# Mutations in a nanobody designed against ribosomal protein bL21

The target was bL21, a protein of the large ribosomal subunit, from the Patescibacteria group; the sequence may cover only one domain. The site combined β-strands bearing hydrophobic side chains with a neighboring loop. All structures, and all gains, losses or unchanged outcomes, were computed rather than measured.

Target sequence: MTKFAVIGTGGKQYLVKEGDVVVVDNLGLEKGAKVSFDTLAVFEDQGKNLEIGRPLLQDKTKGELIENLKGDKIRVGRFKSKVRYRKVRGYRHQLSKVRIIEI

Starting nanobody: QVQLVESGGGLVQAGGSLRLSCAASGSISNIIFMGWYRQAPGKERELVAAIRDDGKTNYADSVKGRFTISRDNAKNTVYLQMNSLKPEDTAVYYCNFWKLIGGGLSRELDNYWGKGTPVTVSS

Folding the sequences together gives this model.
């Protein structure tokens, strides 16, 4: 029986399951740190157990930080310029890879 | 942008019935959850019922046996059949959809709320 959760972090929400490795916005933690995620829902793939928070469920989803990393470069530009030159700085989103250890 | 539109609310006497509908505007896919919440004046918003994409349901204890949630995946529409209504069911009812937008390791969801439809149950 596989448990799933909807978690919140960094203003975003994610669908995760026990044992998943997921990439989220940077958590500011070191490798091996334990993380508790805000949890909006928990359910099972084969059961009738569906819990939904009001707004959050307490202490439901725990993970372990695997590594911090940067995402692919994305373009960050100023759109209003009409001149022949447009300065675009490379930006790499700060991310954290996390293993979901308990739901 | 997807918008959720509720309908079917109104004024009803205790013991009566209402059927709420909520449809997504625009093209939307991969909706994992559809649900109904309610908020009475001065209270926190609470879950009424939820239904997964596989049809499994969850109900608040206060509505079990009286309310039935269902969904039409082809129309991206969720329904709430409310029977044996009580004055305690008076609230603004909101529909809520969760859509999976991320692939691979990015399992990001979008969360959509309707604007609410008022339900008043008079004694």
């Amino acid at each position: 029986m596989t448990k799933f959760a909807v978690i919140g972090t960094g203003g975003k929400q994610y669908l995760v399951k026990e044992g998943d490795v997921v990439v989220v916005d940077n958590l500011g933690l070191e490798k091996g740190a334990k993380v508790s995620f805000d949890t909006l829902a928990v359910f099972e793939d084969q059961g009738k157990n569906l819990e939904i928070g009001r707004p959050l469920l307490q202490d439901k989803t725990k993970g372990e930080l695997i590594e911090n990393l940067k995402g692919d470069k994305i373009r960050v530009g100023r759109f209003k310029s009409k001149v022949r030159y447009r300065k675009v700085r490379g930006y790499r989103h700060q991310l954290s890879k996390v293993r979901i250890i308990e739901i | 942008q997807v918008q959720l539109v509720e309908s079917g609310g109104g004024l009803v006497q205790a013991g009566g019935s209402l059927r709420l509908s909520c449809a997504a505007s625009g093209s939307i896919s991969n909706i994992i959850f559809m649900g109904w919440y309610r908020q009475a004046p001065g209270k926190e918003r609470e879950l009424v019922a939820a239904i997964r994409d596989d049809g499994k349901t969850n109900y608040a204890d206060s509505v079990k046996g009286r309310f039935t949630i269902s969904r039409d995946n082809a129309k991206n529409t969720v329904y709430l059949q409310m029977n044996s209504l009580k004055p305690e069911d008076t609230a603004v009812y909101y529909c809520n959809f969760w859509k999976l937008i991320g692939g691979g390791l990015s399992r990001e969801l979008d969360n959509y709320w309707g604007k609410g439809t008022p339900v008043t149950v008079s004694s």

Residues were numbered sequentially along each chain, without an antibody scheme. Initially, the binder's CDR3 lay along target Q13 to L15, while CDR1 and CDR2 met the region from target F43 to L50. Each step mutated the baseline, the best binder so far.

## Step 1: L to Y at position 100, L to R at 109, N to T at 111

These CDR3 mutations were predicted to be very harmful, leaving no reliable pose. Binder L109 had packed against target V6, Q13, Y14 and L15, a largely nonpolar patch that probably disfavored a charge. The other two residues had made only marginal contact.

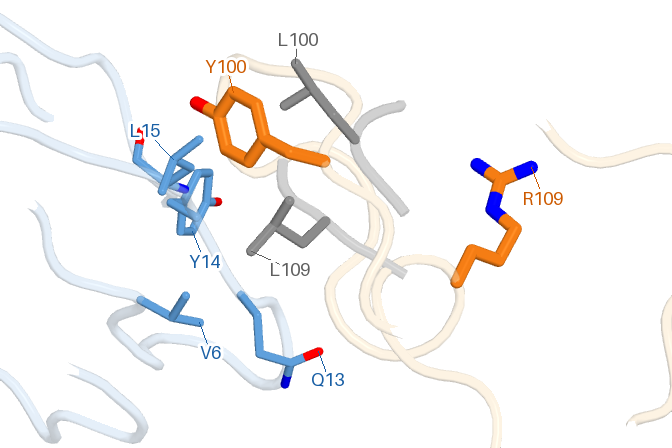
L to R at 109 and L to Y at 100, overlaid on the baseline pose near target V6 and Q13 to L15, with old side chains gray, new ones orange and target residues blue. Throughout, dashed lines are the polar contacts of just the one model drawn; a bond that most other predictions lack is treated as absent in the text.

## Step 2: K to R at position 56, R to Y at 107, L to M at 109

The model found this variant far less likely to bind and could not place it confidently. Tyrosine could not reproduce the salt bridge from binder R107 to target D20, and flexible methionine may have fitted L109's patch poorly.

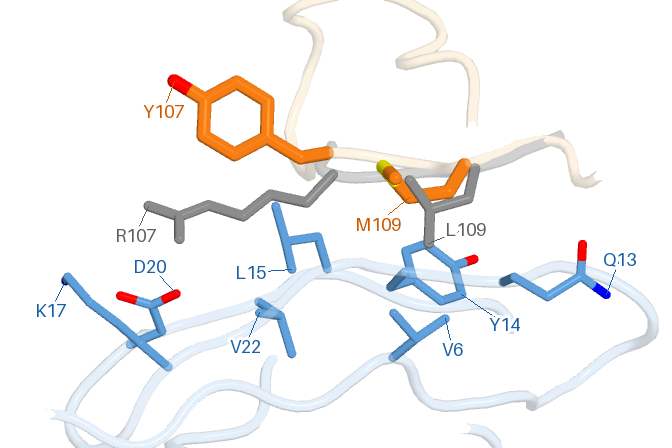
L to M at 109 and R to Y at 107, near target V6, L15 and D20.

## Step 3: F to D at position 33, A to S at 50, R to L at 107

A strongly deleterious effect was predicted, with no dependable pose. Binder F33, in CDR1, had rested on target F43 and L50, where a carboxylate would probably be costly to bury. Leucine also removed the charge that paired with target D20.

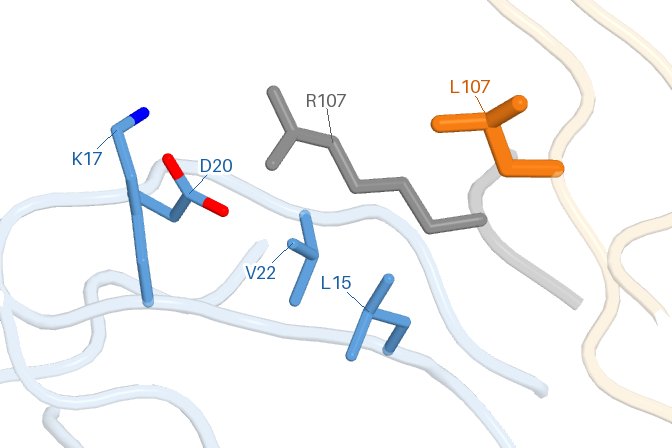
R to L at 107, overlaid on the baseline pose near target L15 and D20.

## Step 4: R to K at position 52, G to R at 104, R to N at 107

This set was expected to enhance affinity greatly and became the baseline. In CDR2, K52 still packed on target F43 but lost arginine's backbone hydrogen bonds, while binder K56 gained bonds to the backbone of target E44 and G47. Binder N107 gave up the salt bridge, kept its main-chain pairing with target L15 and added a side-chain bond to that backbone. Binder R104 made no persistent contact. The new bonds may have outweighed the losses.

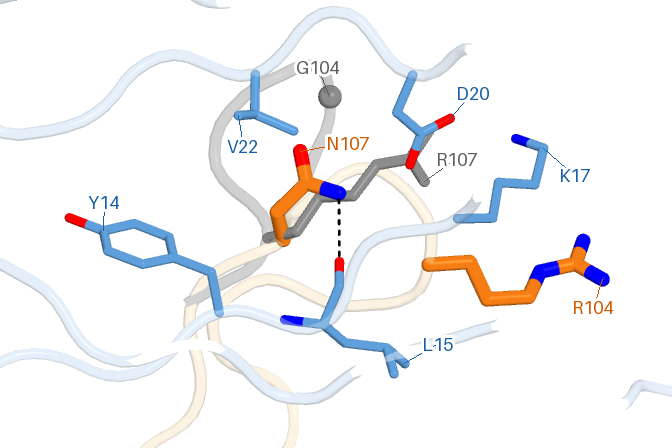
R to N at 107 and G to R at 104, near target Y14, L15 and D20.

## Step 5: A to L at position 50, K to T at 52, L to F at 109

The mutations were predicted to destabilize the complex severely, and no credible pose emerged. Larger side chains may have crowded target I52, which binder A50 had touched, and the patch around target V6. Threonine perhaps lacked lysine's reach to target F43.

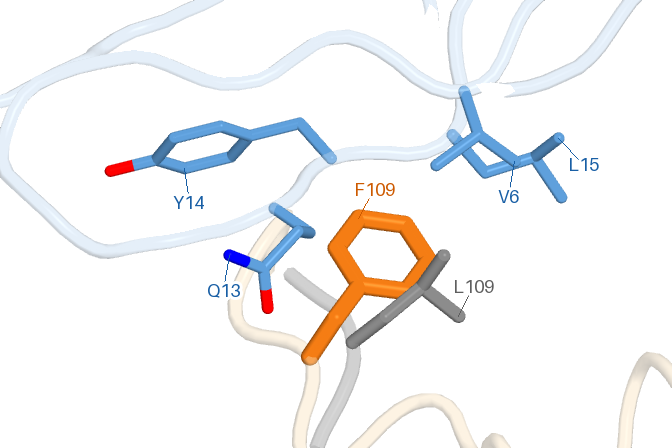
L to F at 109, overlaid on the baseline pose near target V6 and Q13 to L15.

## Step 6: K to P at position 52, Y to I at 59, N to Y at 107

Binding became far less likely, by the model, and the pose was unresolved. Proline may have distorted CDR2, and tyrosine probably could not mimic binder N107's side-chain bond to target L15. Binder Y59 had bonded to target R54 through its backbone, so its replacement was harder to interpret.

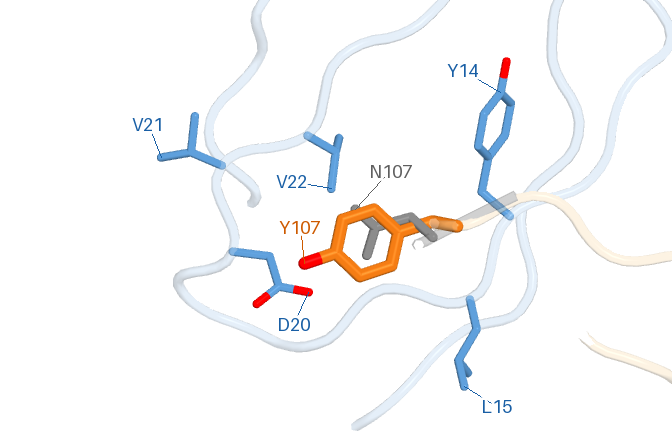
N to Y at 107, near target Y14, L15 and D20.

## Step 7: K to R at position 52, K to W at 56, Y to F at 59, L to Y at 109

The predicted effect was very harmful, without a trustworthy pose. Tryptophan removed the amine through which binder K56 had bonded to target E44 and G47, and tyrosine may have been too bulky beside target V6.

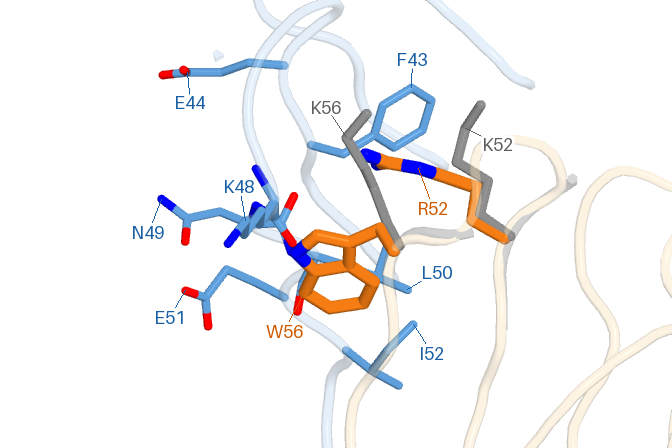
K to W at 56 and K to R at 52, overlaid on the baseline pose near target F43, E44 and K48.

## Step 8: F to V at position 33, N to F at 107, E to D at 108

Affinity was expected to fall sharply, and the binder's placement was uncertain. Phenylalanine lacked binder N107's hydrogen-bonding amide. The shorter residues may also have weakened packing by binder F33 on target F43 and by binder E108 on target Y14.

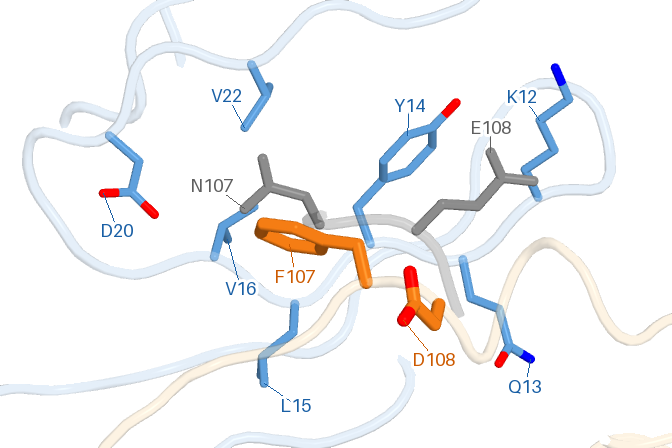
N to F at 107 and E to D at 108, near target Y14 and L15.

## Step 9: K to S at position 56, N to S at 58, E to L at 108

This combination was predicted to be highly deleterious, and the pose shifted. Binder S56 kept only the bond to target G47, while binder S58 lost asparagine's bonds to target L50 and R54. Added packing by binder L108 on target K12 apparently could not compensate.

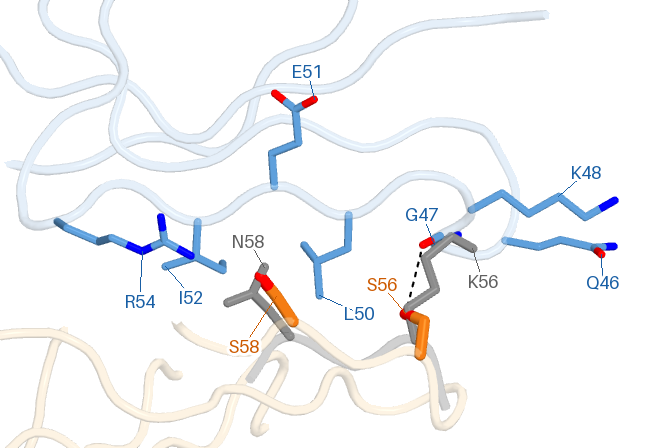
K to S at 56 and N to S at 58, near target G47, L50 and R54.

## Step 10: K to S at position 56, T to W at 57, N to V at 107

These mutations were expected to reduce affinity. Binder S56 again missed target E44, and binder W57 only grazed target L50. Binder V107 preserved the main-chain pairing with target L15 but lost the side-chain bond.

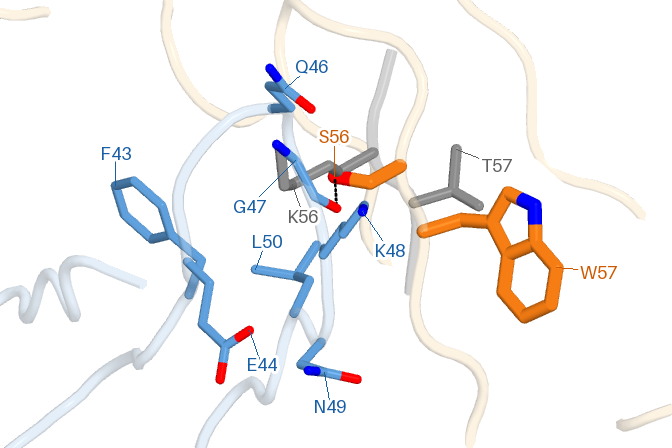
K to S at 56 and T to W at 57, near target E44, G47 and L50.

## Step 11: L to Y at position 105, N to R at 107, L to V at 109

Predicted to be beneficial, this variant became the baseline. Binder L105 had lacked lasting contacts, whereas Y105 packed on target V23, G71 and L95 and bonded to the backbone of D72. Binder R107 restored the salt bridge to target D20. The smaller V109 lost target Y14 but retained packing on V6, Q13 and L15 and main-chain pairing with Q13. The wider interface plausibly explained the gain.

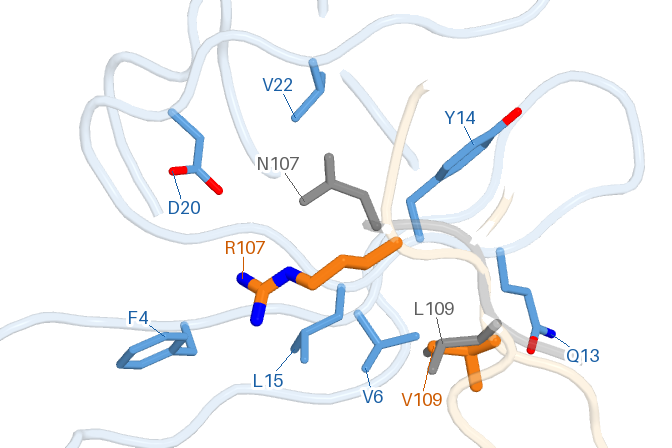
L to V at 109 and N to R at 107, near target V6, Q13, L15 and D20.

## Step 12: I to L at position 32, F to I at 33, G to N at 103, S to N at 106

The model rated this variant more likely to bind, and it was carried forward. Binder L32 took over packing on target F43, while I33 made only light contacts. Binder N106, like serine, touched target Y14 and bonded to the backbone of V23; binder N103 had no steady partner. Since binder Y105 lost target D72 and L95, the contacts did not clearly explain the gain.

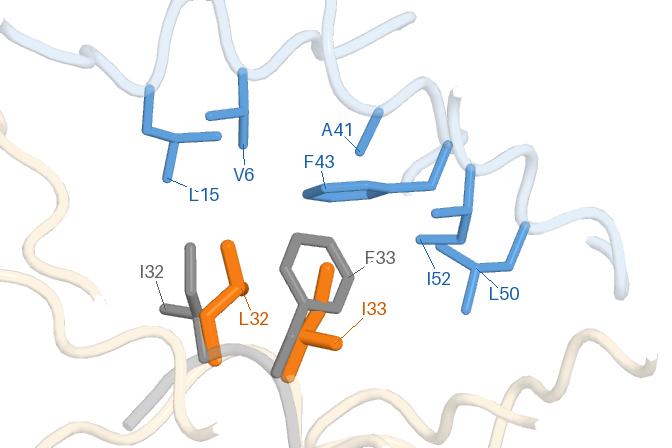
F to I at 33 and I to L at 32, near target A41, F43 and L50.

## Step 13: K to R at position 52, L to I at 100, N to T at 106

The changes were predicted to destabilize the complex. Binder R52 bonded to the backbone of target E44 as binder K56 lost that bond, suggesting competition. Binder I100 still touched target L15, but binder T106 lost the bond to target V23. A salt bridge from binder R104 to target D72 also disappeared.

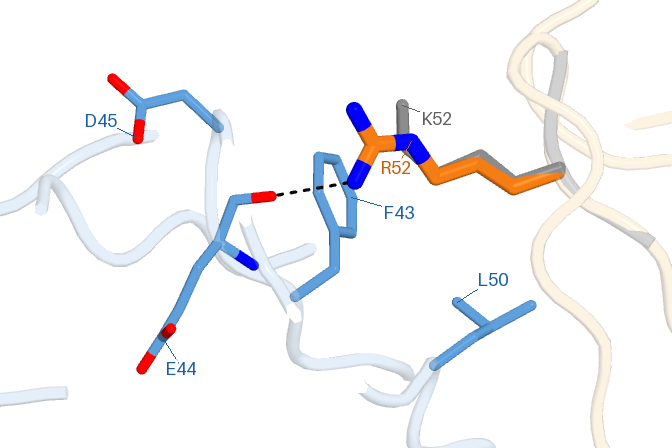
K to R at 52, near target F43 and E44.

## Step 14: K to R at position 52, N to K at 58, W to A at 98

A large reduction in affinity was expected. Alanine gave up binder W98's packing on target V6, L40 and A41, probably leaving a gap. Binder K58 lost the bonds to target L50 and R54, and binder R52 again replaced K56 at target E44.

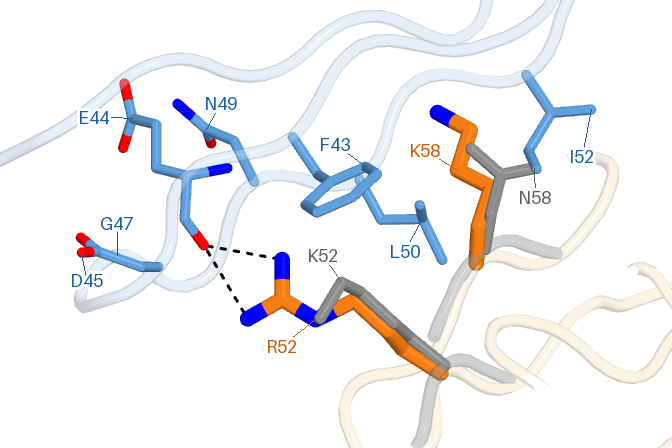
N to K at 58 and K to R at 52, near target E44, L50 and I52.

## Step 15: Y to R at position 59, W to F at 98, L to F at 100, N to P at 106

This set was predicted to be very harmful. Binder F98 no longer reached target A41. Binder P106 packed on target Y14 and V22 but could not donate a hydrogen bond to V23. Contacts at binder positions 59 and 100 changed little, while the salt bridge to target D72 was lost.

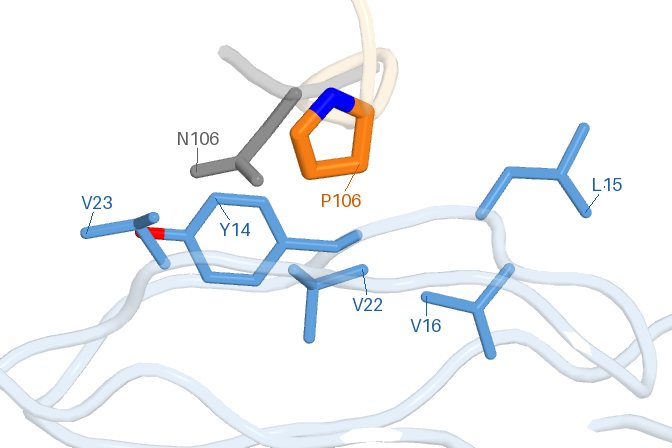
N to P at 106, near target Y14, V22 and V23.

## Step 16: K to T at position 52, Y to F at 105, N to E at 106, E to A at 108

By the model, binding was far less likely, with no convincing pose. Glutamate could not donate binder N106's bond to target V23, and the shorter residues at 52 and 108 probably sacrificed packing on target F43 and Y14.

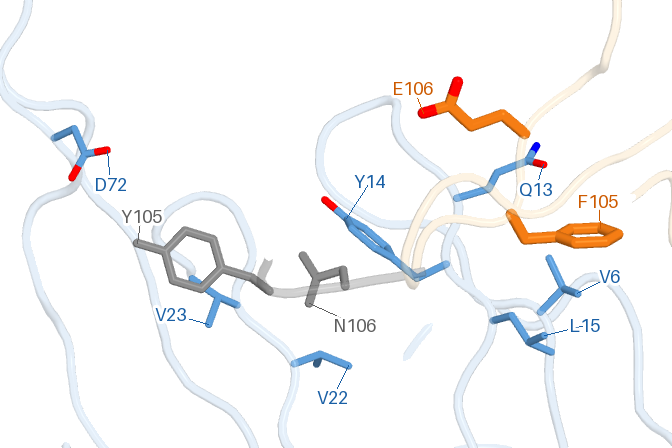
Y to F at 105 and N to E at 106, overlaid on the baseline pose near target Y14, V23 and D72.

## Step 17: K to I at position 56, N to K at 58, W to A at 98

The predicted effect was deleterious. Binder I56 packed on target K48 but could not bond to E44 or G47. Binder K58 and A98 repeated the losses of step 14.

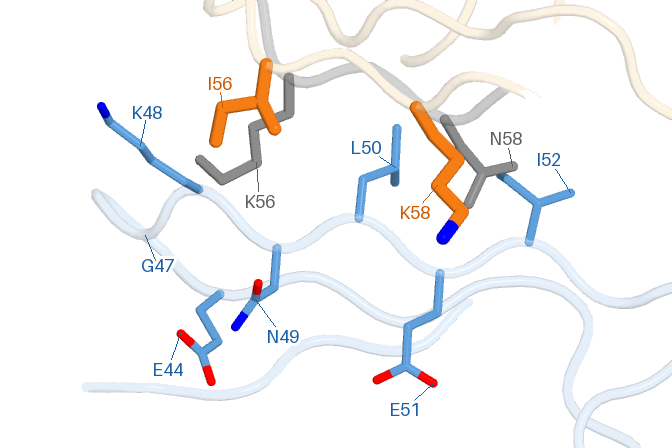
K to I at 56 and N to K at 58, near target E44, G47 and L50.

## The final design

The best design came from step 12 and accumulated steps 4, 11 and 12, with position 107 restored to arginine. It was predicted to be far more likely to bind than the start, with a confidently modelled interface.

Final nanobody: QVQLVESGGGLVQAGGSLRLSCAASGSISNILIMGWYRQAPGKERELVAAIKDDGKTNYADSVKGRFTISRDNAKNTVYLQMNSLKPEDTAVYYCNFWKLIGNRYNREVDNYWGKGTPVTVSS

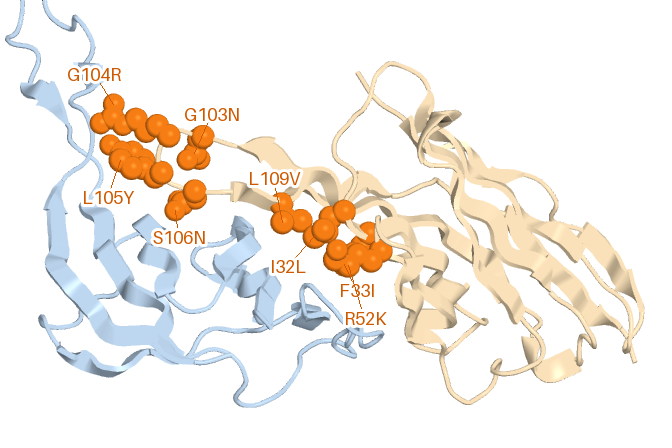
The final complex, with the target pale blue, the binder pale orange and side chains differing from the start as orange spheres.

## What the predictions favored

No mutation was tested alone, so these preferences were inferred. In the binder's CDR3, the predictions favored main-chain pairing of positions 107 and 109 with target L15 and Q13, using arginine or asparagine at 107 and valine or leucine at 109. They also favored W98 over the hydrophobic target V6, L40 and A41, Y105 against target V23, and a hydrogen-bond donor at 106, asparagine or serine. Elsewhere, they favored hydrophobic residues at 32 and 33 and lysine at 52 around target F43, with binder K56 and N58 bonding to the target loop's backbone.

The predictions argued against aromatic, charged or methionine side chains at binder position 109, hydrophobic ones at 107, aspartate at 33, and threonine or proline at 52. Shrinking binder W98 or replacing K56 or N58 always accompanied a predicted loss.